A lone tryptophan, flanked by arginines at the end of a helix, marks the binding site on this acyl carrier protein from Streptomyces. The binder is a nanobody, numbered sequentially along its chain. All structures and binding outcomes here are computed rather than measured.

Target: MASSRERLVVLLVEVFEVDEQEIVPEASLGELGIDSLGALELHANIYRRWRLALEQNDAGTEMTVGEVCRRMDVAAGQMVRP

Starting nanobody: QVQLVESGGGSVQAGGSLRLSCAASGKTFHLDIFGWFRQAPGKEREGVAALNRNDGSTYYADSVKGRFTVSLDNAKNTVYLQMNSLKPEDTALYYCAAEILSDYLSLEEDDYDYWGQGTQVTVSA

Predicted complex (target, then binder):
């Protein structure tokens, strides 16, 4: 099973057209060129593809790649799989 | 990037069969879901069939269930739609689509990341 980081990197590169070389844990979504609408779309993509409902009570573009991954891991730990 | 190219469309009489092919090329490793869609003149595009590459599961629209079969040849990166017992109402432009990194089948067009150009299927009464 691909890790949250692996899944997020591919999503950012393929769907959001982010340069893979710029994707490091401390980079904010805003630094990757993702505006407020893009951040909402990213969260929607994460839910649609993996049913991971991330917390959305923070400013979207200031969130880092590392924090998105952490929230994905938390959401995945809350899932029940048969 | 990913390219999807459909082929196999054509004209057939009601009751006939056709097999559509969709060849995927480029960065295909992450393609998890393949879908077939169709658009008849004057209608919205609708999902027809979907396949999960990882577990082989499939899902069909009610209108084609039992008549259409989606399958995948992993070695050729090619998805097929076998269409049997064709009816005039199956006449449409048929599209192949693919979604990266997804666990879930979908017949919703907005869920798909890559699209082919379409191939025409015409079924005469």
């Amino acid at each position: 099973m691909a890790s949250s980081r692996e899944r997020l990197v591919v999503l950012l590169v393929e769907v959001f057209e982010v340069d893979e070389q710029e994707i490091v844990p401390e980079a904010s979504l805003g630094e990757l060129g993702i505006d407020s609408l893009g951040a909402l779309e990213l969260h929607a993509n994460i839910y649609r593809r993996w049913r991971l409902a991330l917390e959305q009570n923070d400013a979207g573009t200031e969130m880092t790649v590392g924090e998105v991954c952490r929230r994905m891991d938390v959401a995945a730990g809350q899932m029940v799989r048969p | 990037q990913v390219q999807l190219v459909e082929s196999g469309g054509g004209s057939v009489q009601a009751g006939g069969s056709l097999r559509l092919s969709c060849a995927a090329s480029g960065k295909t490793f992450h393609l998890d879901i393949f879908g077939w869609f169709r658009q008849a003149p004057g209608k919205e595009r609708e999902g027809v069939a979907a396949l999960n590459r990882n577990d082989g599961s499939t899902y069909y629209a009610d209108s084609v269930k039992g008549r259409f079969t989606v399958s995948l040849d992993n070695a050729k990166n090619t998805v097929y739609l076998q269409m049997n017992s064709l009816k005039p109402e199956d006449t449409a432009l048929y599209y192949c689509a693919a979604e990266i990194l997804s666990d879930y089948l979908s017949l919703e067009e907005d869920d798909y990341d890559y699209w082919g150009q379409g191939t025409q299927v015409t079924v005469s009464a």

The target's Trp50 follows Arg48 and Arg49, with Arg51 in the loop beyond. Another helical stretch presents Arg7, Val10, Glu14 and Val15. The nanobody reaches them mainly through CDR3 (including positions 99 to 114), with help from CDR1 (around 27 to 31). Each candidate mutates the parent sequence, the best nanobody so far.

Problem: Could H30Y/L101V give the nanobody a tighter hold on the target?

Solution: Yes, the predicted hold is tighter, and this becomes the parent sequence. Tyr30 rests on the target's Val10, as histidine did. The shorter Val101 gives up target Arg7 but still touches Val10 and Trp50, keeping its backbone hydrogen bond to the latter. The contacts don't explain the gain or show which mutation earns it.

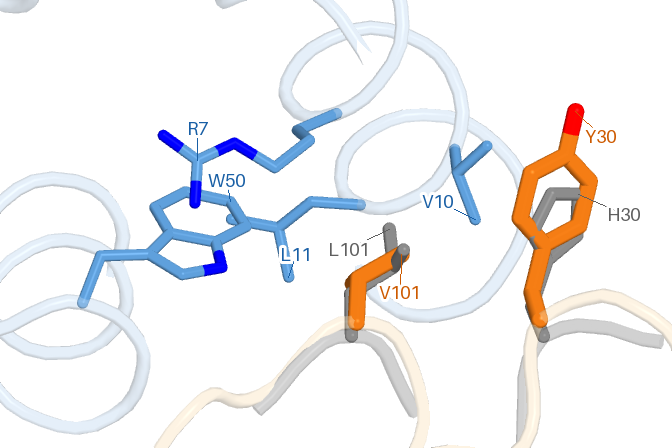
L101V and H30Y near target Arg7, Val10 and Trp50, with old side chains gray, new ones orange and target residues blue. Here and below, any dashes link polar atoms that lie close in one sampled model; some don't hold up in repeat predictions, and the text doesn't count them.

Problem: True or false: F29S/E99L would outperform the parent sequence in binding.

Solution: False, a tie is predicted, so the parent stays. Position 29 has no lasting target contact either way. Leu99 forfeits salt bridges to target Arg48 and Arg49 and only grazes them, while the binder's Tyr30 gains contact with target Glu14.

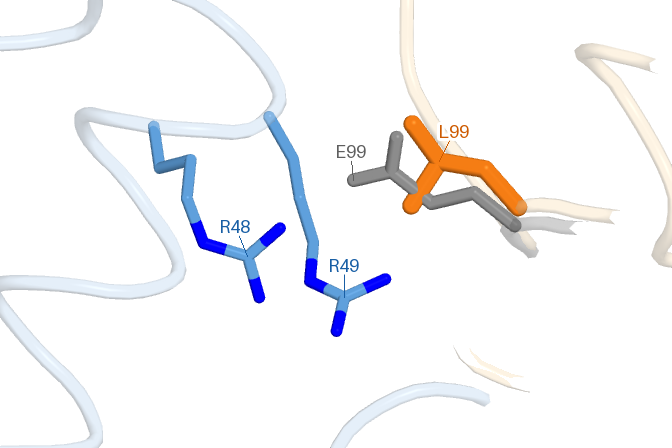
E99L beside target Arg48 and Arg49.

Problem: Does the Y30F/S102T variant bind more tightly than the parent sequence?

Solution: No, predicted binding is weaker. Phe30 reaches target Glu14 as well as Val10, and Thr102 adds a hydrogen bond to the target's Arg49 backbone. However, the binder's Glu99 loses its salt bridge to Arg49, and its Ile100 swaps target Glu14 for Leu11. Those shifts may outweigh the additions.

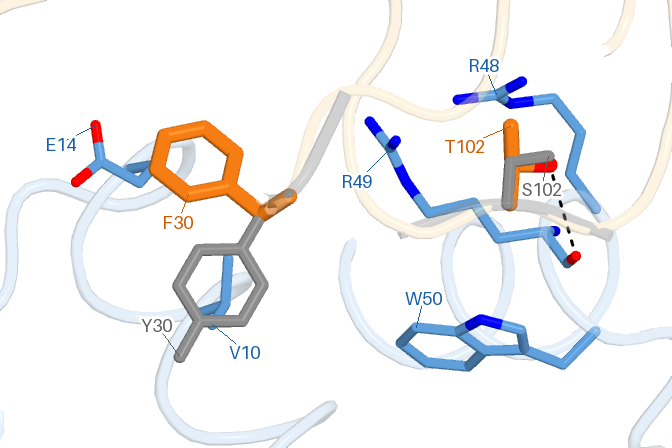
S102T and Y30F with target Val10, Glu14 and Arg49.

Problem: Does Y30R/S102A/D113L improve the fit to the target?

Solution: No, predicted binding is far worse, and the nanobody finds no reliable placement. In the parent, Tyr30 lies on target Val10, Ser102 lies against target Arg49, and Asp113 pairs with that arginine. Adding positive charge and removing an acid plausibly suits this basic site poorly.

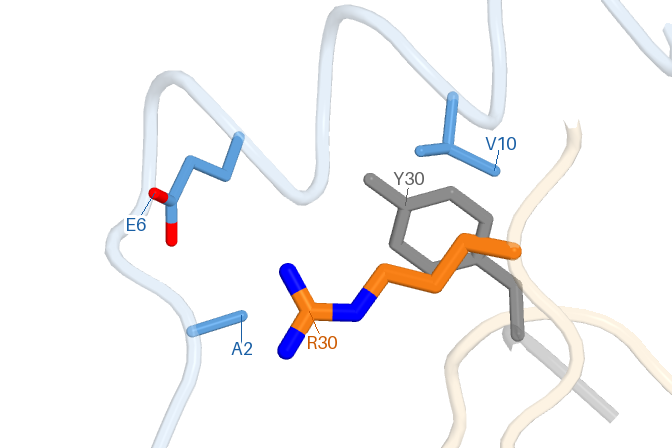
Y30R near target Ala2, Glu6 and Val10.

Problem: Could V101T/D103N/Y112F tighten the nanobody's grip?

Solution: No, the modelled grip is looser. Thr101 keeps valine's contacts but puts a hydroxyl beside the target's hydrophobic Val10 and Trp50. Asn103 retains its backbone bond to target Arg49 but, being neutral, loses the salt bridge to Arg7. Either could hurt, despite a new bond from the binder's Ser102 to the Arg49 backbone. Position 112 stays off the interface.

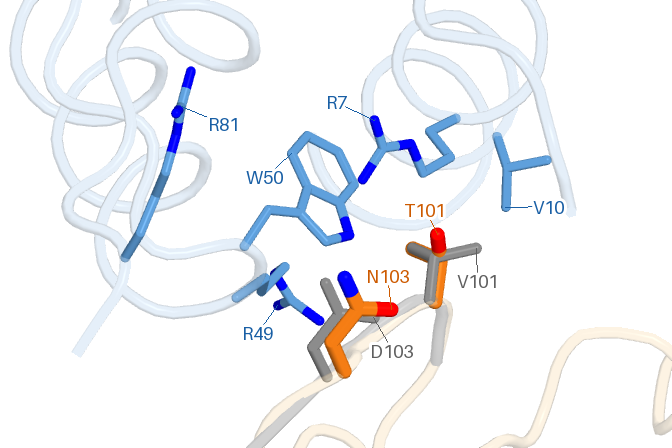
V101T and D103N with target Arg7, Val10, Arg49 and Trp50.

Problem: True or false: S102M/D103Y/D113N would beat the parent sequence.

Solution: False, it is predicted to fall far short, with no dependable pose. The mutations remove the acids that pair with target Arg7 and Arg49, and add bulk where the loop runs against Arg49. Lost charge pairing and crowding are both plausible causes.

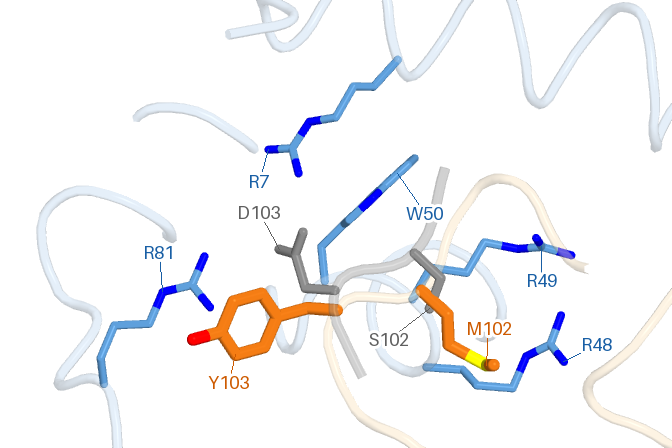
D103Y and S102M laid onto the parent's pose, near target Arg7, Arg49 and Trp50.

Problem: Does E99L alone make the nanobody bind more tightly?

Solution: No, computed binding is essentially unchanged, and the parent stays. Glutamate's salt bridges to target Arg48 and Arg49 give way to a faint touch on Arg49. They appear dispensable, perhaps because the binder's Asp111 and Asp113 already serve those arginines.

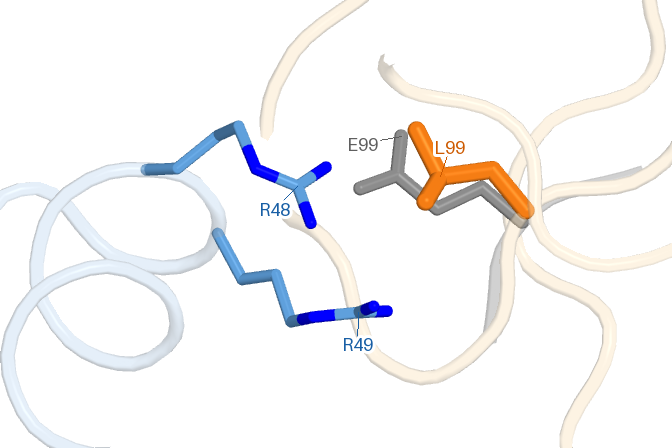
E99L next to target Arg48 and Arg49.

Problem: Does I100Y/D111R improve complementarity with the target?

Solution: No, binding is predicted to worsen sharply, and no trustworthy pose emerges. The parent's Ile100 nestles against target Glu14 and Val15, where a ring may not fit. Its Asp111 pairs with target Arg48, which an arginine would probably repel.

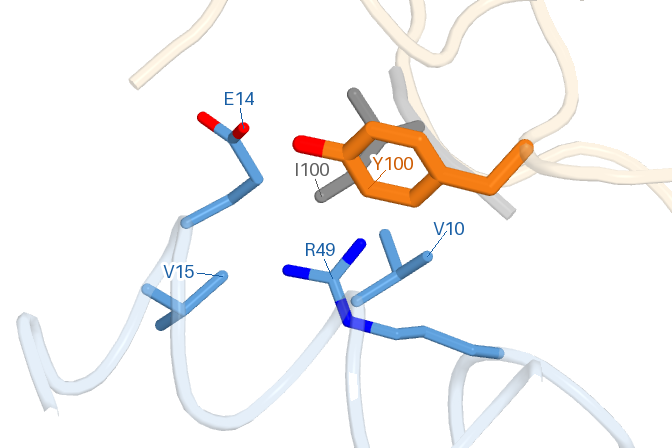
I100Y among target Val10, Glu14, Val15 and Arg49.

Problem: Could V101S strengthen the hold on the target?

Solution: No, the predicted hold is weaker. Serine still touches target Trp50 and keeps the backbone hydrogen bond, but no longer reaches Val10. This single mutation suggests that position 101 needs enough nonpolar surface to span both.

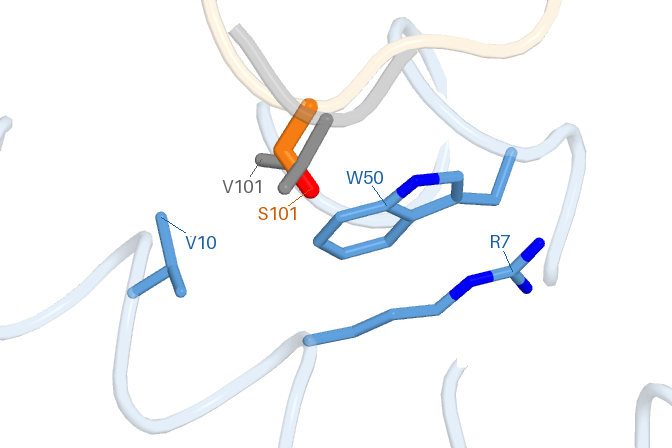
V101S near target Val10 and Trp50.

Problem: True or false: L31I/E99L/D110E would outperform the parent sequence.

Solution: True, according to the prediction, and all three mutations carry forward. Positions 31 and 110 make no persistent target contact, and Leu99 again trades salt bridges for a glancing touch. Elsewhere, the binder's Lys27 and Tyr30 settle against target Glu14, while its Tyr114 loses a hydrogen bond there. Since E99L alone was neutral, the gain may come from the other mutations, or the combination, reshaping the loops.

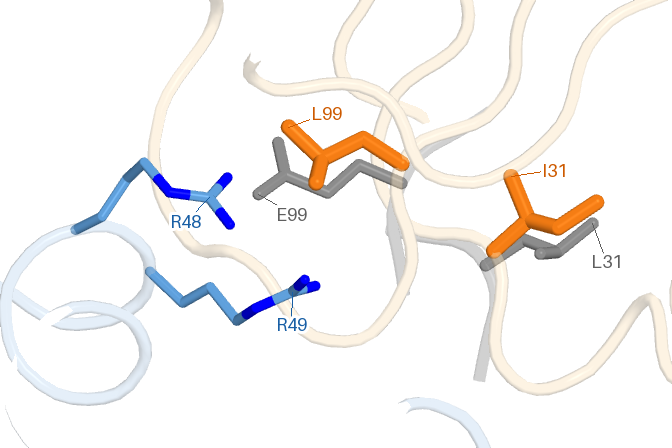
E99L and L31I, with target Arg48 and Arg49.

Problem: Does the I100D variant bind more tightly than the new parent sequence?

Solution: No, modelled binding is weaker. Aspartate keeps the backbone bond to target Arg49 but loses isoleucine's packing on Glu14 and Val15, and its charge probably sits badly near Glu14. Other contacts shift too: the binder's Asp111 moves its salt bridge from target Arg48 to Arg51, and its Tyr104 leaves Trp50.

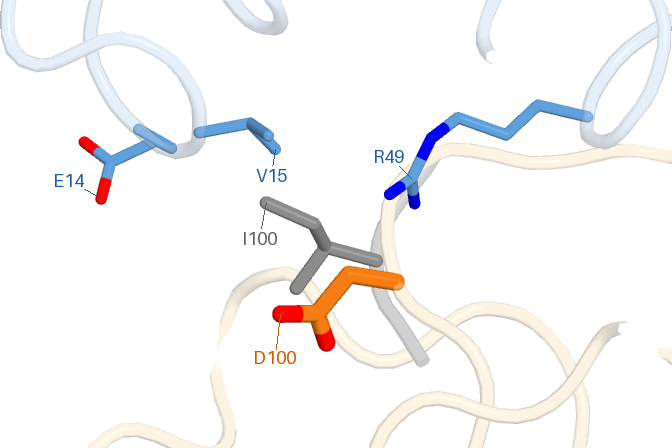
I100D with target Glu14, Val15 and Arg49.

Problem: Does V101Y/S102D/D111E make a better match for the target?

Solution: No, the predicted match is far worse, with no credible binding position. Tyrosine may be too large for valine's place against target Val10 and Trp50. The other mutations add charge beside target Arg49 and lengthen Arg48's partner, so the cause remains uncertain.

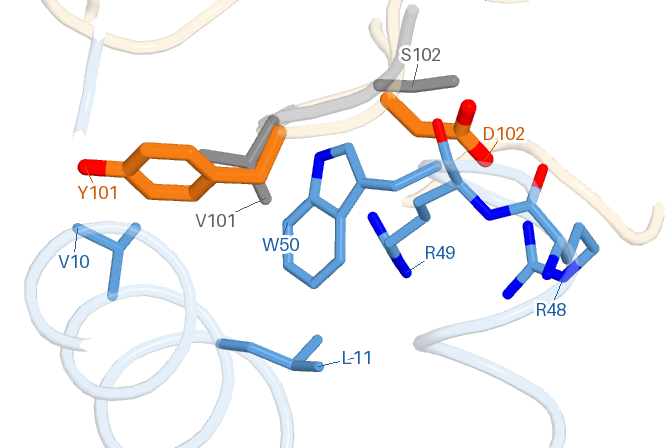
V101Y and S102D placed on the parent's pose, near target Val10, Arg49 and Trp50.

Problem: Could L99E/V101L give a firmer hold?

Solution: No, restoring these starting residues loosens the predicted hold. Glu99 regains a salt bridge to target Arg48, and Leu101 touches Leu11 as well as Val10 and Trp50. But the binder's Lys27 and Tyr30 lose their packing on target Glu14, so the longer leucine may disturb how the loops sit.

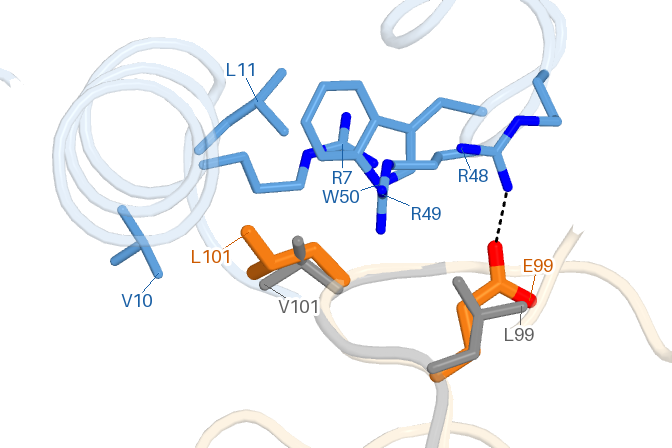
V101L and L99E with target Val10, Leu11, Arg48 and Trp50.

Problem: True or false: V101D/S102A would bind better than the parent sequence.

Solution: False, it is expected to underperform. Asp101 keeps valine's contacts, reaches target Arg7 and hydrogen bonds to the Leu11 backbone, while Ala102 still lies against Arg49. The added contacts may not repay placing a charge on a hydrophobic patch, though losing serine's hydroxyl could also matter.

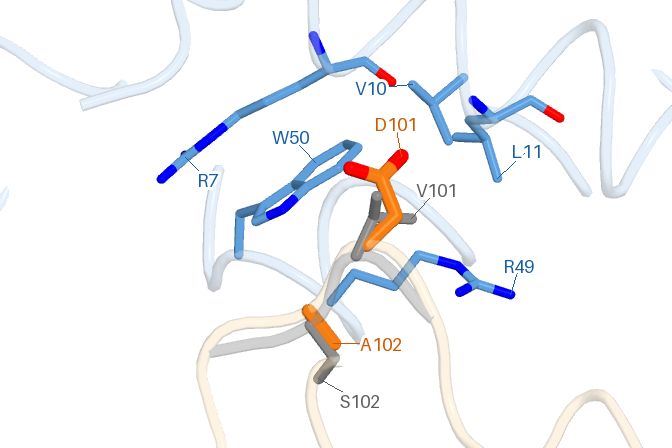
V101D and S102A near target Arg7, Val10, Leu11, Arg49 and Trp50.

Problem: Does Y104D make binding tighter?

Solution: No, predicted binding is weaker. Tyrosine lies across target Arg49, Trp50 and Arg51, whereas aspartate reaches only Arg51, forming a salt bridge. The ring's broad coverage seems worth more than that charge pair.

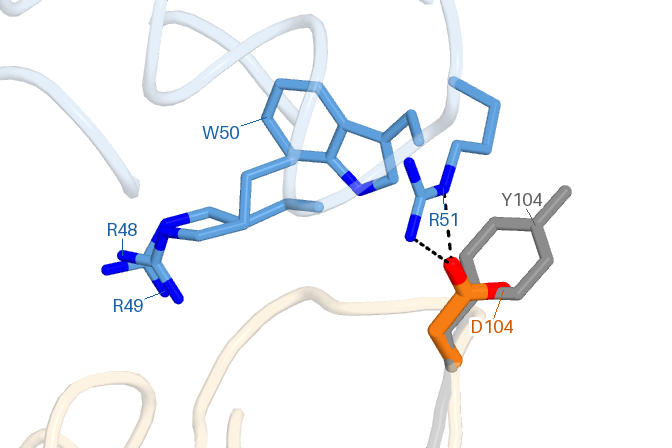
Y104D beside target Arg49, Trp50 and Arg51.

Problem: Does K27R/D111V/Y114K improve the interface?

Solution: No, computed binding worsens. Arg27 keeps lysine's salt bridge to target Glu14 but not its packing, and Lys114 loses tyrosine's slight touch there. Val111 still meets target Arg48 but without the salt bridge or backbone hydrogen bond, which is plausibly the largest cost.

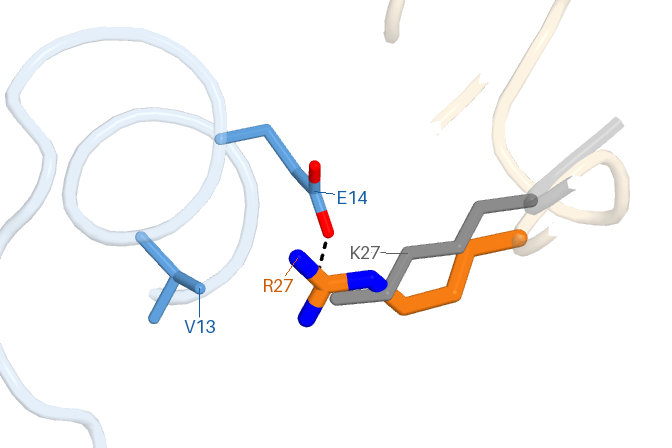
K27R near target Val13 and Glu14.

Problem: Could Y30T give the nanobody a tighter hold?

Solution: Yes, the predicted hold is tighter, and the mutation is kept. Threonine stays on target Val10 and gives up tyrosine's contact with Glu14. A compact side chain may sit more easily here, but the contacts alone don't explain the gain.

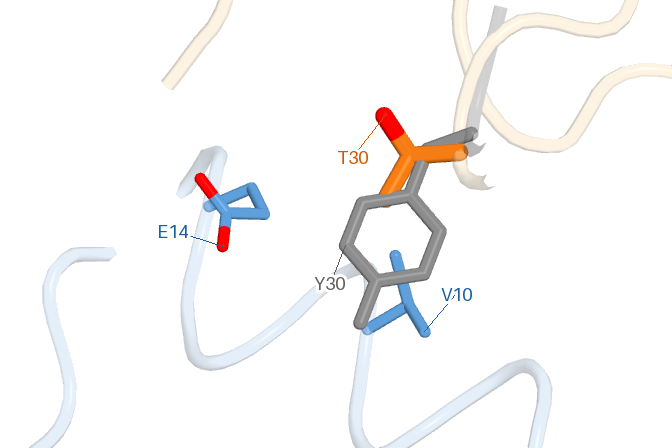
Y30T with target Val10 and Glu14.

This candidate is the best overall, carrying H30T/L31I/E99L/L101V/D110E relative to the start. It is predicted to bind far better than the starting nanobody, with moderate confidence in the modelled interface.

Final nanobody: QVQLVESGGGSVQAGGSLRLSCAASGKTFTIDIFGWFRQAPGKEREGVAALNRNDGSTYYADSVKGRFTVSLDNAKNTVYLQMNSLKPEDTALYYCAALIVSDYLSLEEEDYDYWGQGTQVTVSA

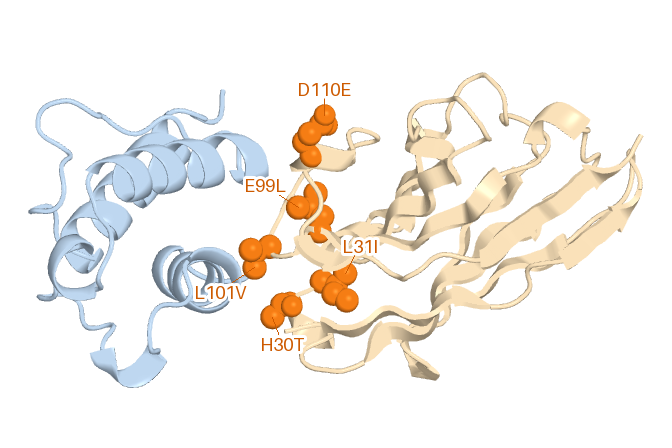
The final complex, with the target pale blue, the nanobody pale orange and side chains that differ from the start as orange spheres.

For this target, the predictions favor a CDR3 loop that hydrogen bonds to Arg49 and Trp50 through its backbone and covers the nearby surface with well-sized side chains. That means hydrophobic Ile100 against target Glu14, compact Val101 across Val10 and Trp50, small Ser102 beside Arg49, and aromatic Tyr104 over Arg49, Trp50 and Arg51. The binder's Asp103, Asp111 and Asp113 pair with target Arg7, Arg49's neighbour Arg48, and Arg49 itself, respectively, although their value is inferred only from combined mutations. Position 99 can do without an acid. In CDR1, the models favor Lys27 against target Glu14 and a small threonine at 30 on Val10.

The predictions argue against small polar or acidic residues at binder positions 100, 101 and 104, even when they bring a new hydrogen bond or salt bridge. Less directly, they also warn against bulky replacements at 100 to 103 and against positive charge facing the target's arginines.